# A nanobody against formate dehydrogenase

The target is formate dehydrogenase from Gammaproteobacteria, possibly just one domain of it: MSHRTQNLIKMINQIADHTPLKDGDEKAAEVVAAHIQKFWAQPMRADIKHYLETDGSELNVLAAKAVRLL

The starting nanobody, numbered sequentially rather than by an antibody scheme: QVQLVESGGGLVQAGDSLRLSCAASGRDFSEYWLGWFRQAPGKERERVASIRGGSGDTDYADSVKGRFTISRDNAKRTLYLQMNTLKPEDTAVYYCAAKRGTSGHYWGQGTQVTVSS

This is the structural model for those sequences.
Amino acid sequence: MSHRTQNLIKMINQIADHTPLKDGDEKAAEVVAAHIQKFWAQPMRADIKHYLETDGSELNVLAAKAVRLL
Amino acid sequence: QVQLVESGGGLVQAGDSLRLSCAASGRDFSEYWLGWFRQAPGKERERVASIRGGSGDTDYADSVKGRFTISRDNAKRTLYLQMNTLKPEDTAVYYCAAKRGTSGHYWGQGTQVTVSS
Repeated sequence: MSHRTQNLIKMINQIADHTPLKDGDEKAAEVVAAHIQKFWAQPMRADIKHYLETDGSELNVLAAKAVRLL
Repeated sequence: QVQLVESGGGLVQAGDSLRLSCAASGRDFSEYWLGWFRQAPGKERERVASIRGGSGDTDYADSVKGRFTISRDNAKRTLYLQMNTLKPEDTAVYYCAAKRGTSGHYWGQGTQVTVSS
């Protein structure tokens, strides 16, 4: 796994860890996905989606749900 | 440290069902992230299904959702993959994998599944 992909995993897990769950897991996943759509370049989004398809084991639950919404 | 052995592969016809088993050795089986992966000739290995330690949350590749079911039996230290409505595109070597924390994956040797049309 590349250093770039490792960094993307750390970033999305941190975003997910700091996203409030007060409105439920599905809404929280939408908030994380919206952040990524807005702030991540297309190659970064492609890399994290590919990681989910080929592994996904280092993504926390909320992060994985968010990637599936991209 | 953890050894994984797959079984249950074989040659079947489209529309058939098959159940794969993965026997695990080692401690703390219930804590592991567990997954089934597959690799067809000339293709990249892909995640088919996974189940998290602790929570038991499952996740499936879109191509198998609704047809495949992952489950674990912590007492028997065994991971299962129930594959229903098999299609020729499901033909691959299937691997089970286990991961805990930041370790790399532990892999089994693989079991061949071949689905004829």

All structures and binding outcomes here are computed predictions, not measurements.

## Around the three binding loops

Q: The binder's Ser103, in CDR3, has no steady target contact. Is the nanobody predicted to attach better after Ser103 to Gly?

A: No, far less well, and it finds no reliable pose. Contacts do not explain this; glycine may make the loop too flexible.

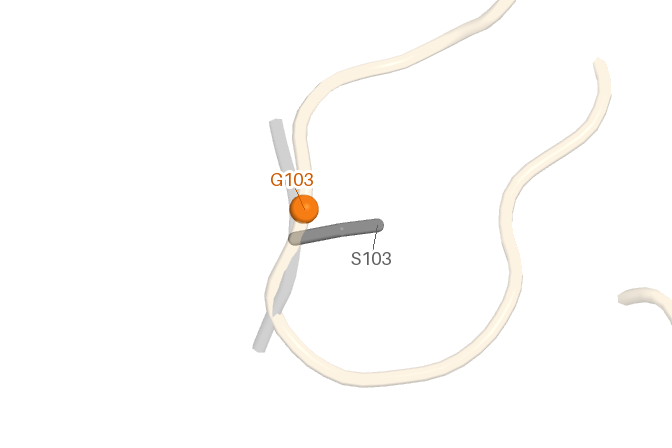
Ser103 to Gly, with no target residue close enough to draw; close-ups show old side chains in gray, new ones in orange and target residues in blue. In every panel, a dashed line is a polar contact in that particular model; the text follows the consensus of the predictions, so the two can differ.

Q: Asp57, in the binder's CDR2, only grazes the target's Val61. Does Asp57 to Met push predicted affinity up or down?

A: Down, and the binder's placement becomes uncertain. Long, flexible methionine may fit poorly beside Val61.

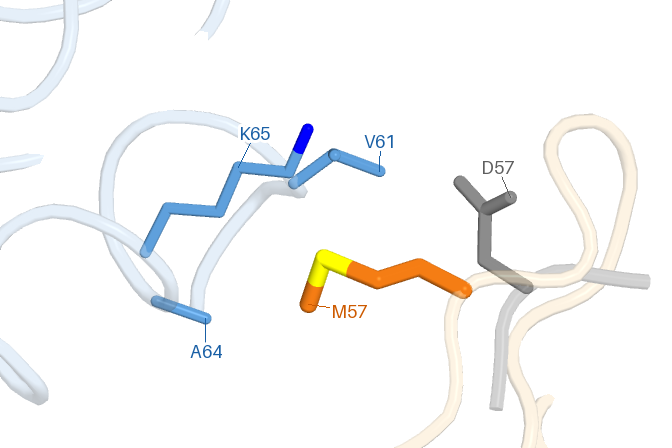
Asp57 to Met, near the target's Val61, Ala64 and Lys65.

Q: The binder's Asp59, also in CDR2, rests against the target's Arg68 and forms a salt bridge with it. Does Asp59 to Val make a better or worse predicted binder?

A: A much worse one, with no dependable pose. Valine cannot pair with arginine's positive charge, which probably removes an anchor.

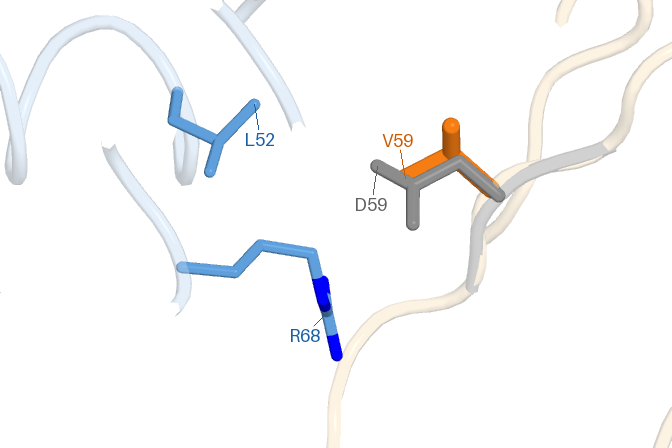
Asp59 to Val, overlaid on the parent's pose, with the target's Leu52 and Arg68.

Q: Asp28, in the binder's CDR1, makes no lasting target contact. Which is predicted to bind more tightly, the Asp28 to Gly variant or the parent, the best design so far?

A: Neither; they look equivalent, so the parent stays. Glycine makes no steady contact either, suggesting that this position lies outside the interface.

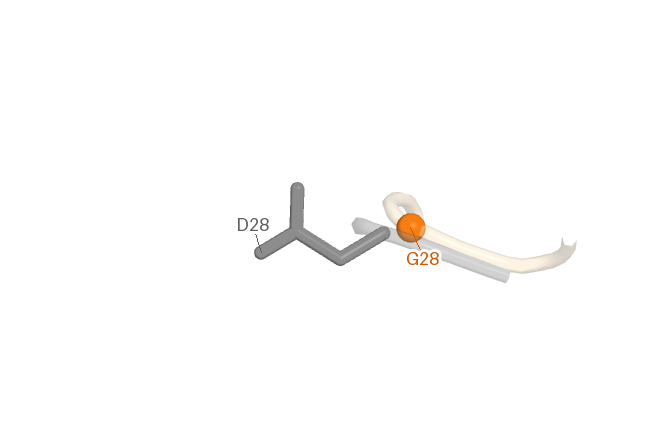
Asp28 to Gly, with no target residue close enough to draw.

Q: The binder's Trp33, in CDR1, lies against Ser57 in a target loop. Does Trp33 to Leu improve predicted attachment?

A: No, it weakens it greatly, leaving no convincing pose. Leucine probably cannot cover the loop as tryptophan's broad, flat ring does.

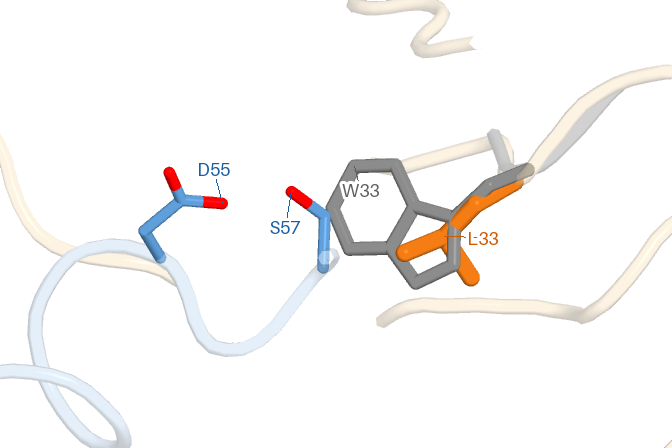
Trp33 to Leu, overlaid on the parent's pose, with the target's Asp55 and Ser57.

Q: His105, in the binder's CDR3, hydrogen-bonds to the target's Asp55. Which way does His105 to Tyr move predicted affinity?

A: Sharply down, and no clear pose emerges. Tyrosine can also form hydrogen bonds, but its longer side chain may crowd the target loop.

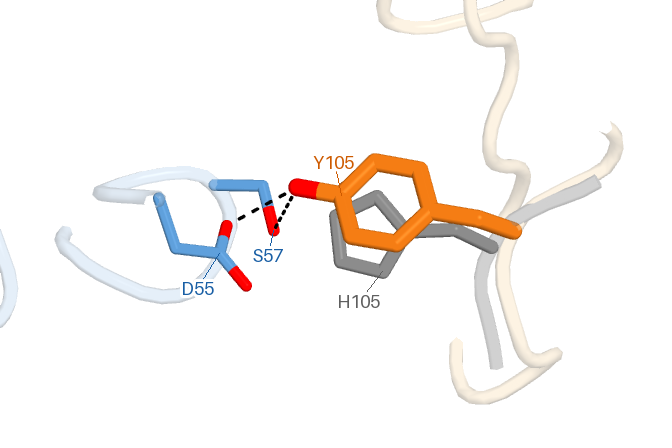
His105 to Tyr, near the target's Asp55 and Ser57.

Q: Back at the binder's salt bridge to the target's Arg68, is Asp59 to Asn predicted to give a better or worse binder?

A: A far worse one, without a settled pose. Asparagine keeps nearly the same shape but is neutral, so the negative charge appears to matter.

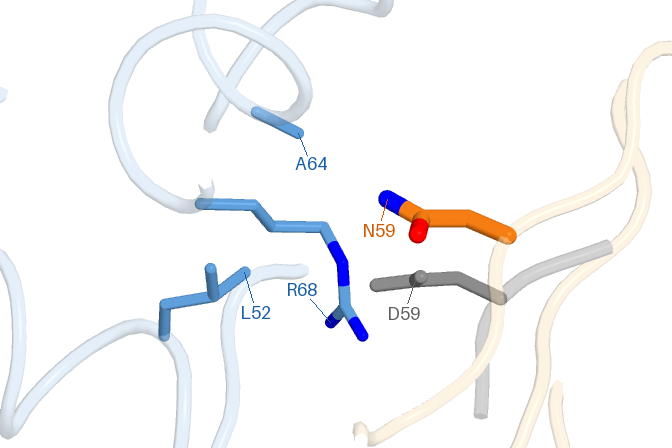
Asp59 to Asn, near the target's Leu52, Ala64 and Arg68.

Q: Trp33 to Phe changes the binder ring that meets the target's Ser57. Is the variant or the parent expected to bind more tightly?

A: The parent, and the variant's pose is uncertain. The penalty is milder than with leucine, suggesting that a single aromatic ring supplies part of the needed surface.

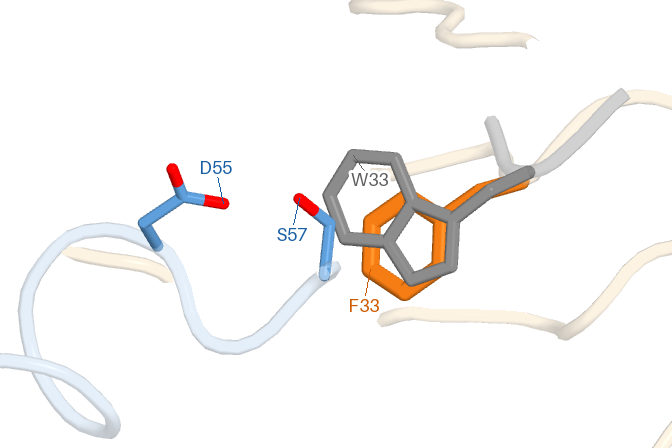
Trp33 to Phe, beside the target's Asp55 and Ser57.

Q: At that same contact with the target's Ser57, does the binder attach better in the model after Trp33 to Thr?

A: No, much less well, with no trustworthy placement. Small, polar threonine probably leaves a gap where the ring sat.

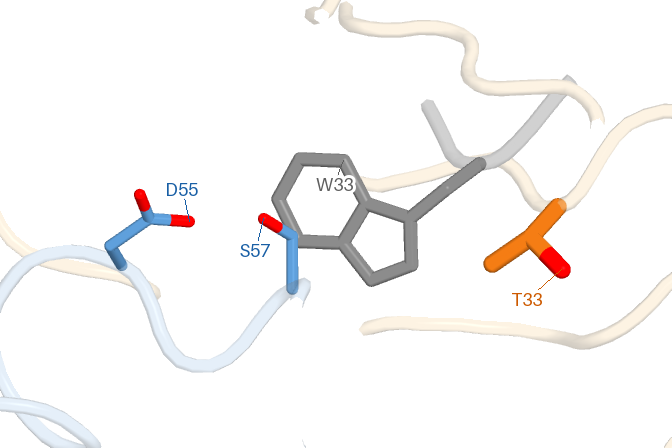
Trp33 to Thr, beside the target's Asp55 and Ser57.

## Along the target's Asp55 to Val61 stretch

Q: The binder's Arg52, in CDR2, hydrogen-bonds to the backbone of the target's Leu59 and touches Asn60 and Val61. Does Arg52 to Tyr raise or lower predicted affinity?

A: It raises it, and this variant becomes the parent. Tyrosine keeps all three contacts, while the binder's framework Arg47 gains packing against the target's Leu52. A rigid, uncharged ring may suit the surface around Val61 better than flexible arginine.

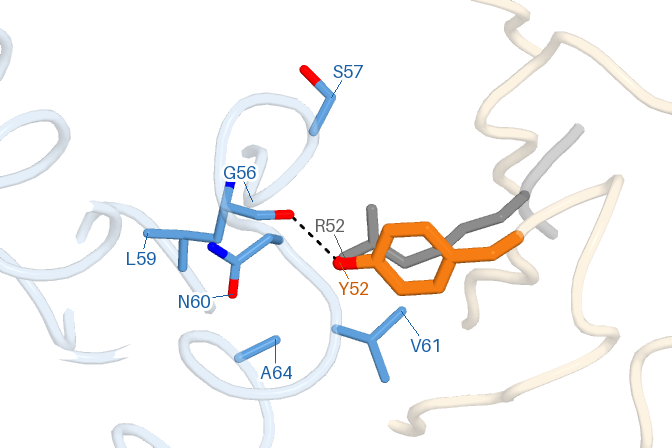
Arg52 to Tyr, with the target's Gly56, Ser57, Leu59, Asn60, Val61 and Ala64.

Q: The binder's Lys99, in CDR3, now touches the target's Ser57 and Glu58, forming a salt bridge with the latter. Is Lys99 to Thr predicted to make a better or worse binder?

A: A much worse one, lacking a reliable pose. Threonine probably has neither the reach nor the charge to engage this acidic loop.

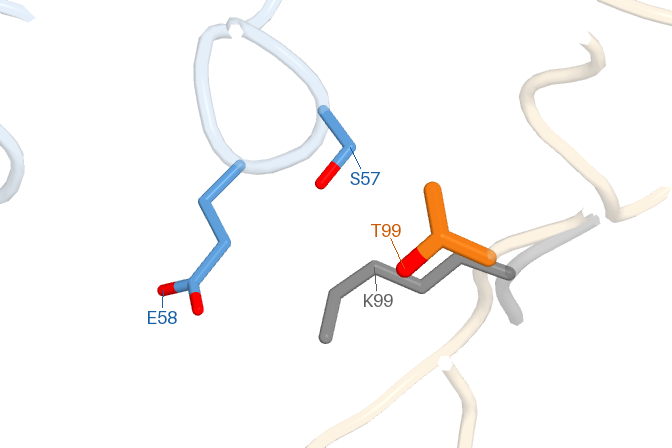
Lys99 to Thr, overlaid on the parent's pose, with the target's Ser57 and Glu58.

Q: In this parent, the binder's Trp33 covers the target's Asp55, Gly56 and Ser57. Which has the tighter predicted binding, the Trp33 to Ser variant or the parent?

A: The parent, by a wide margin; the variant has no clear pose. Like the other smaller residues here, serine apparently offers too little surface.

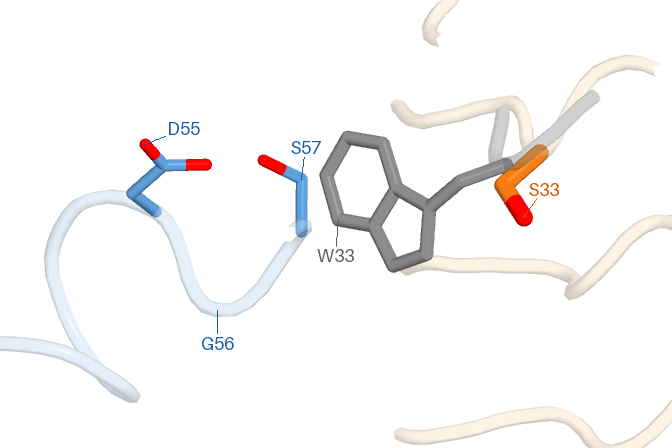
Trp33 to Ser, overlaid on the parent's pose, with the target's Asp55, Gly56 and Ser57.

Q: The binder's Asp57 now leans on the target's Val61 and forms a salt bridge with the target's Lys65. Is attachment predicted to be better after Asp57 to Ile?

A: Yes, and the new parent carries both Tyr52 and Ile57. Isoleucine gives up the salt bridge but keeps the Val61 contact, where its compact, nonpolar shape probably fits well. Methionine's result in the starting design suggests that hydrophobicity alone is not enough.

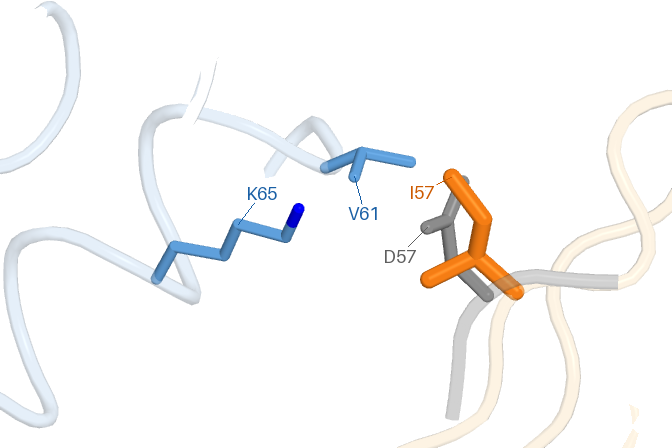
Asp57 to Ile, near the target's Val61 and Lys65.

Q: The binder's Tyr52 hydrogen-bonds to the target's Leu59 backbone and rests on Asn60 and Val61. Does Tyr52 to Trp send predicted affinity up or down?

A: Neither, it seems, so Tyr52 stays. Tryptophan keeps the hydrogen bond and the Val61 contact but trades Asn60 for Ala64. Either aromatic hydrogen-bond donor appears to serve.

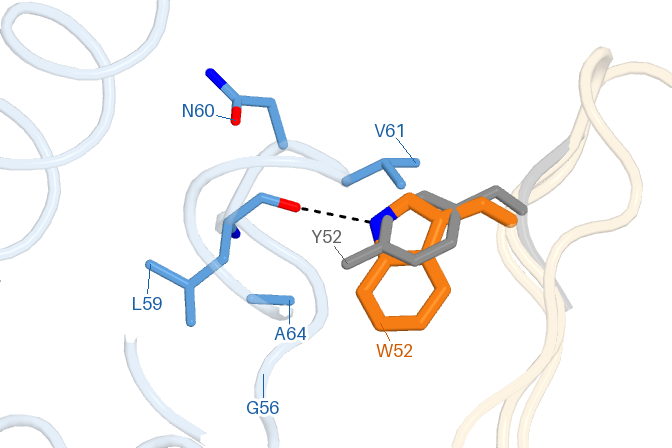
Tyr52 to Trp, with the target's Gly56, Leu59, Asn60, Val61 and Ala64.

Q: The binder's Ile57 sits against the target's Val61. Does Ile57 to Leu yield a better or worse predicted binder?

A: A far worse one. Leucine still touches Val61, but the binder's Lys99 loses its salt bridge to the target's Glu58. Moving the side-chain branch outward may shift how the binder sits, though the contacts do not fully explain so large a drop.

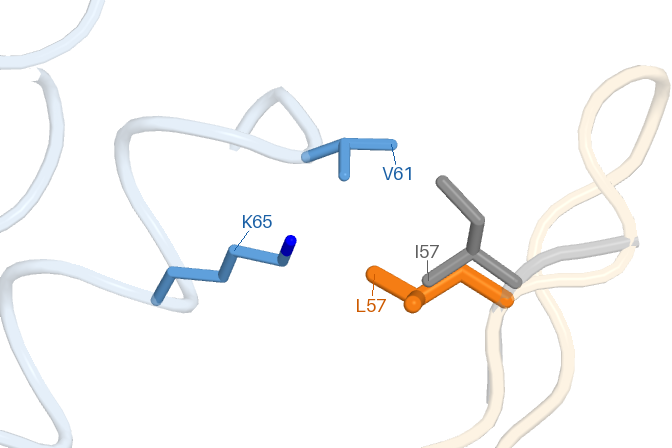
Ile57 to Leu, near the target's Val61 and Lys65.

## At the target's Arg68 and Asp55

Q: The binder's Asp59 still touches and pairs with the target's Arg68. With Tyr52 and Ile57 present, is the Asp59 to Asn variant or the parent predicted to bind more tightly?

A: The parent, by far, and again the variant has no dependable pose. The CDR2 gains apparently cannot make up for the missing charge.

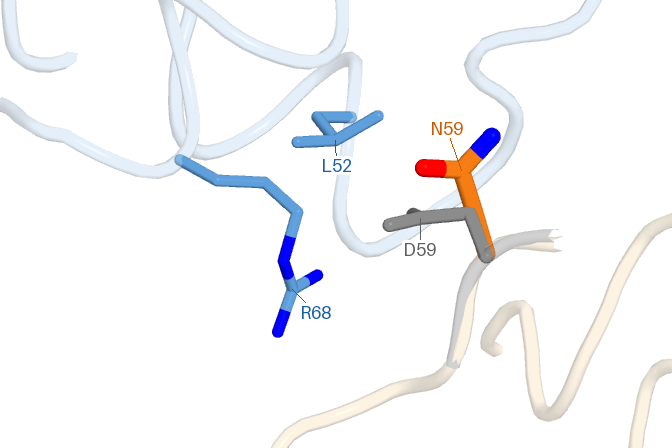
Asp59 to Asn, overlaid on the parent's pose, with the target's Leu52 and Arg68.

Q: At the same salt bridge to the target's Arg68, is the binder expected to attach better after Asp59 to Glu?

A: No, far less well. Glutamate keeps the salt bridge but loses the packing against Arg68. Its extra carbon probably spoils the spacing, so length seems to matter alongside charge.

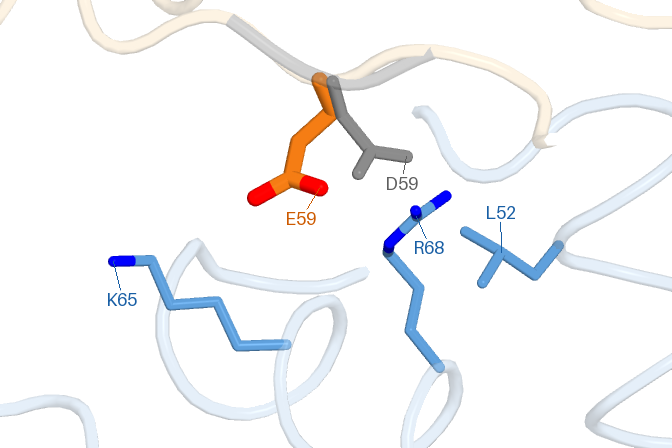
Asp59 to Glu, with the target's Leu52, Lys65 and Arg68.

Q: The binder's His105 now hydrogen-bonds to the target's Asp55 and Ser57. Does His105 to Ser lift or lower predicted affinity?

A: It stays about level, and His105 is kept. Serine makes no steady contact, but the binder's Lys99 leaves the target's Glu58 for a salt bridge with Asp55 and a hydrogen bond to Ser57. That switch may compensate, and it suggests tyrosine's problem here was bulk.

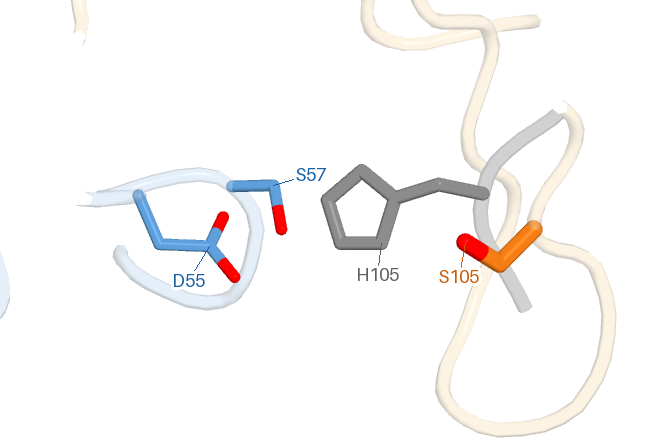
His105 to Ser, near the target's Asp55 and Ser57.

## The whole interface

The best design carries Arg52 to Tyr and Asp57 to Ile. It is predicted to bind far better than the start, with moderate confidence in the modelled interface.

Its sequence is: QVQLVESGGGLVQAGDSLRLSCAASGRDFSEYWLGWFRQAPGKERERVASIYGGSGITDYADSVKGRFTISRDNAKRTLYLQMNTLKPEDTAVYYCAAKRGTSGHYWGQGTQVTVSS

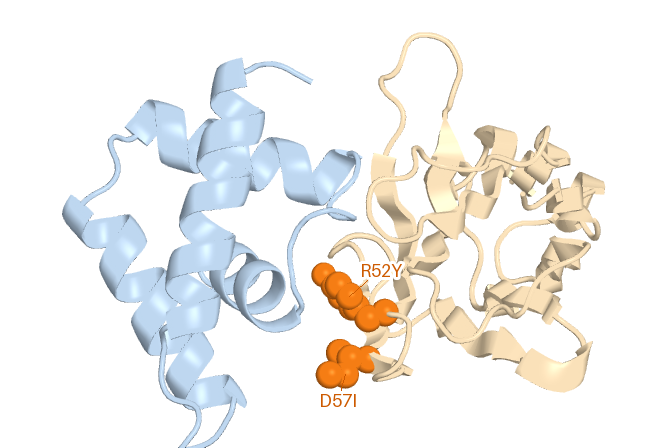
The final complex, with the target in pale blue, the binder in pale orange and the changed side chains as orange spheres.

Against the target's Asp55 to Glu58 loop, the predictions favor the binder's broad Trp33 ring and long, positive Lys99. Around the target's Val61, they favor tyrosine or tryptophan at binder position 52, hydrogen-bonding to the Leu59 backbone, and isoleucine specifically at 57. The target's Arg68 calls for the short, negative Asp59.

The binder's framework also contributes, though no variant tests it: Phe37 meets the target's Asp55, Glu44 meets His50 and Thr54, Arg47 meets the Leu52 and Glu53 backbone, and Tyr60 and Asp62 engage Arg68.

In the binder, the predictions tolerate glycine at 28 and serine at 105. They argue against shrinking Trp33, neutralizing or lengthening Asp59, and placing methionine or leucine at 57, threonine at 99, glycine at 103 or tyrosine at 105.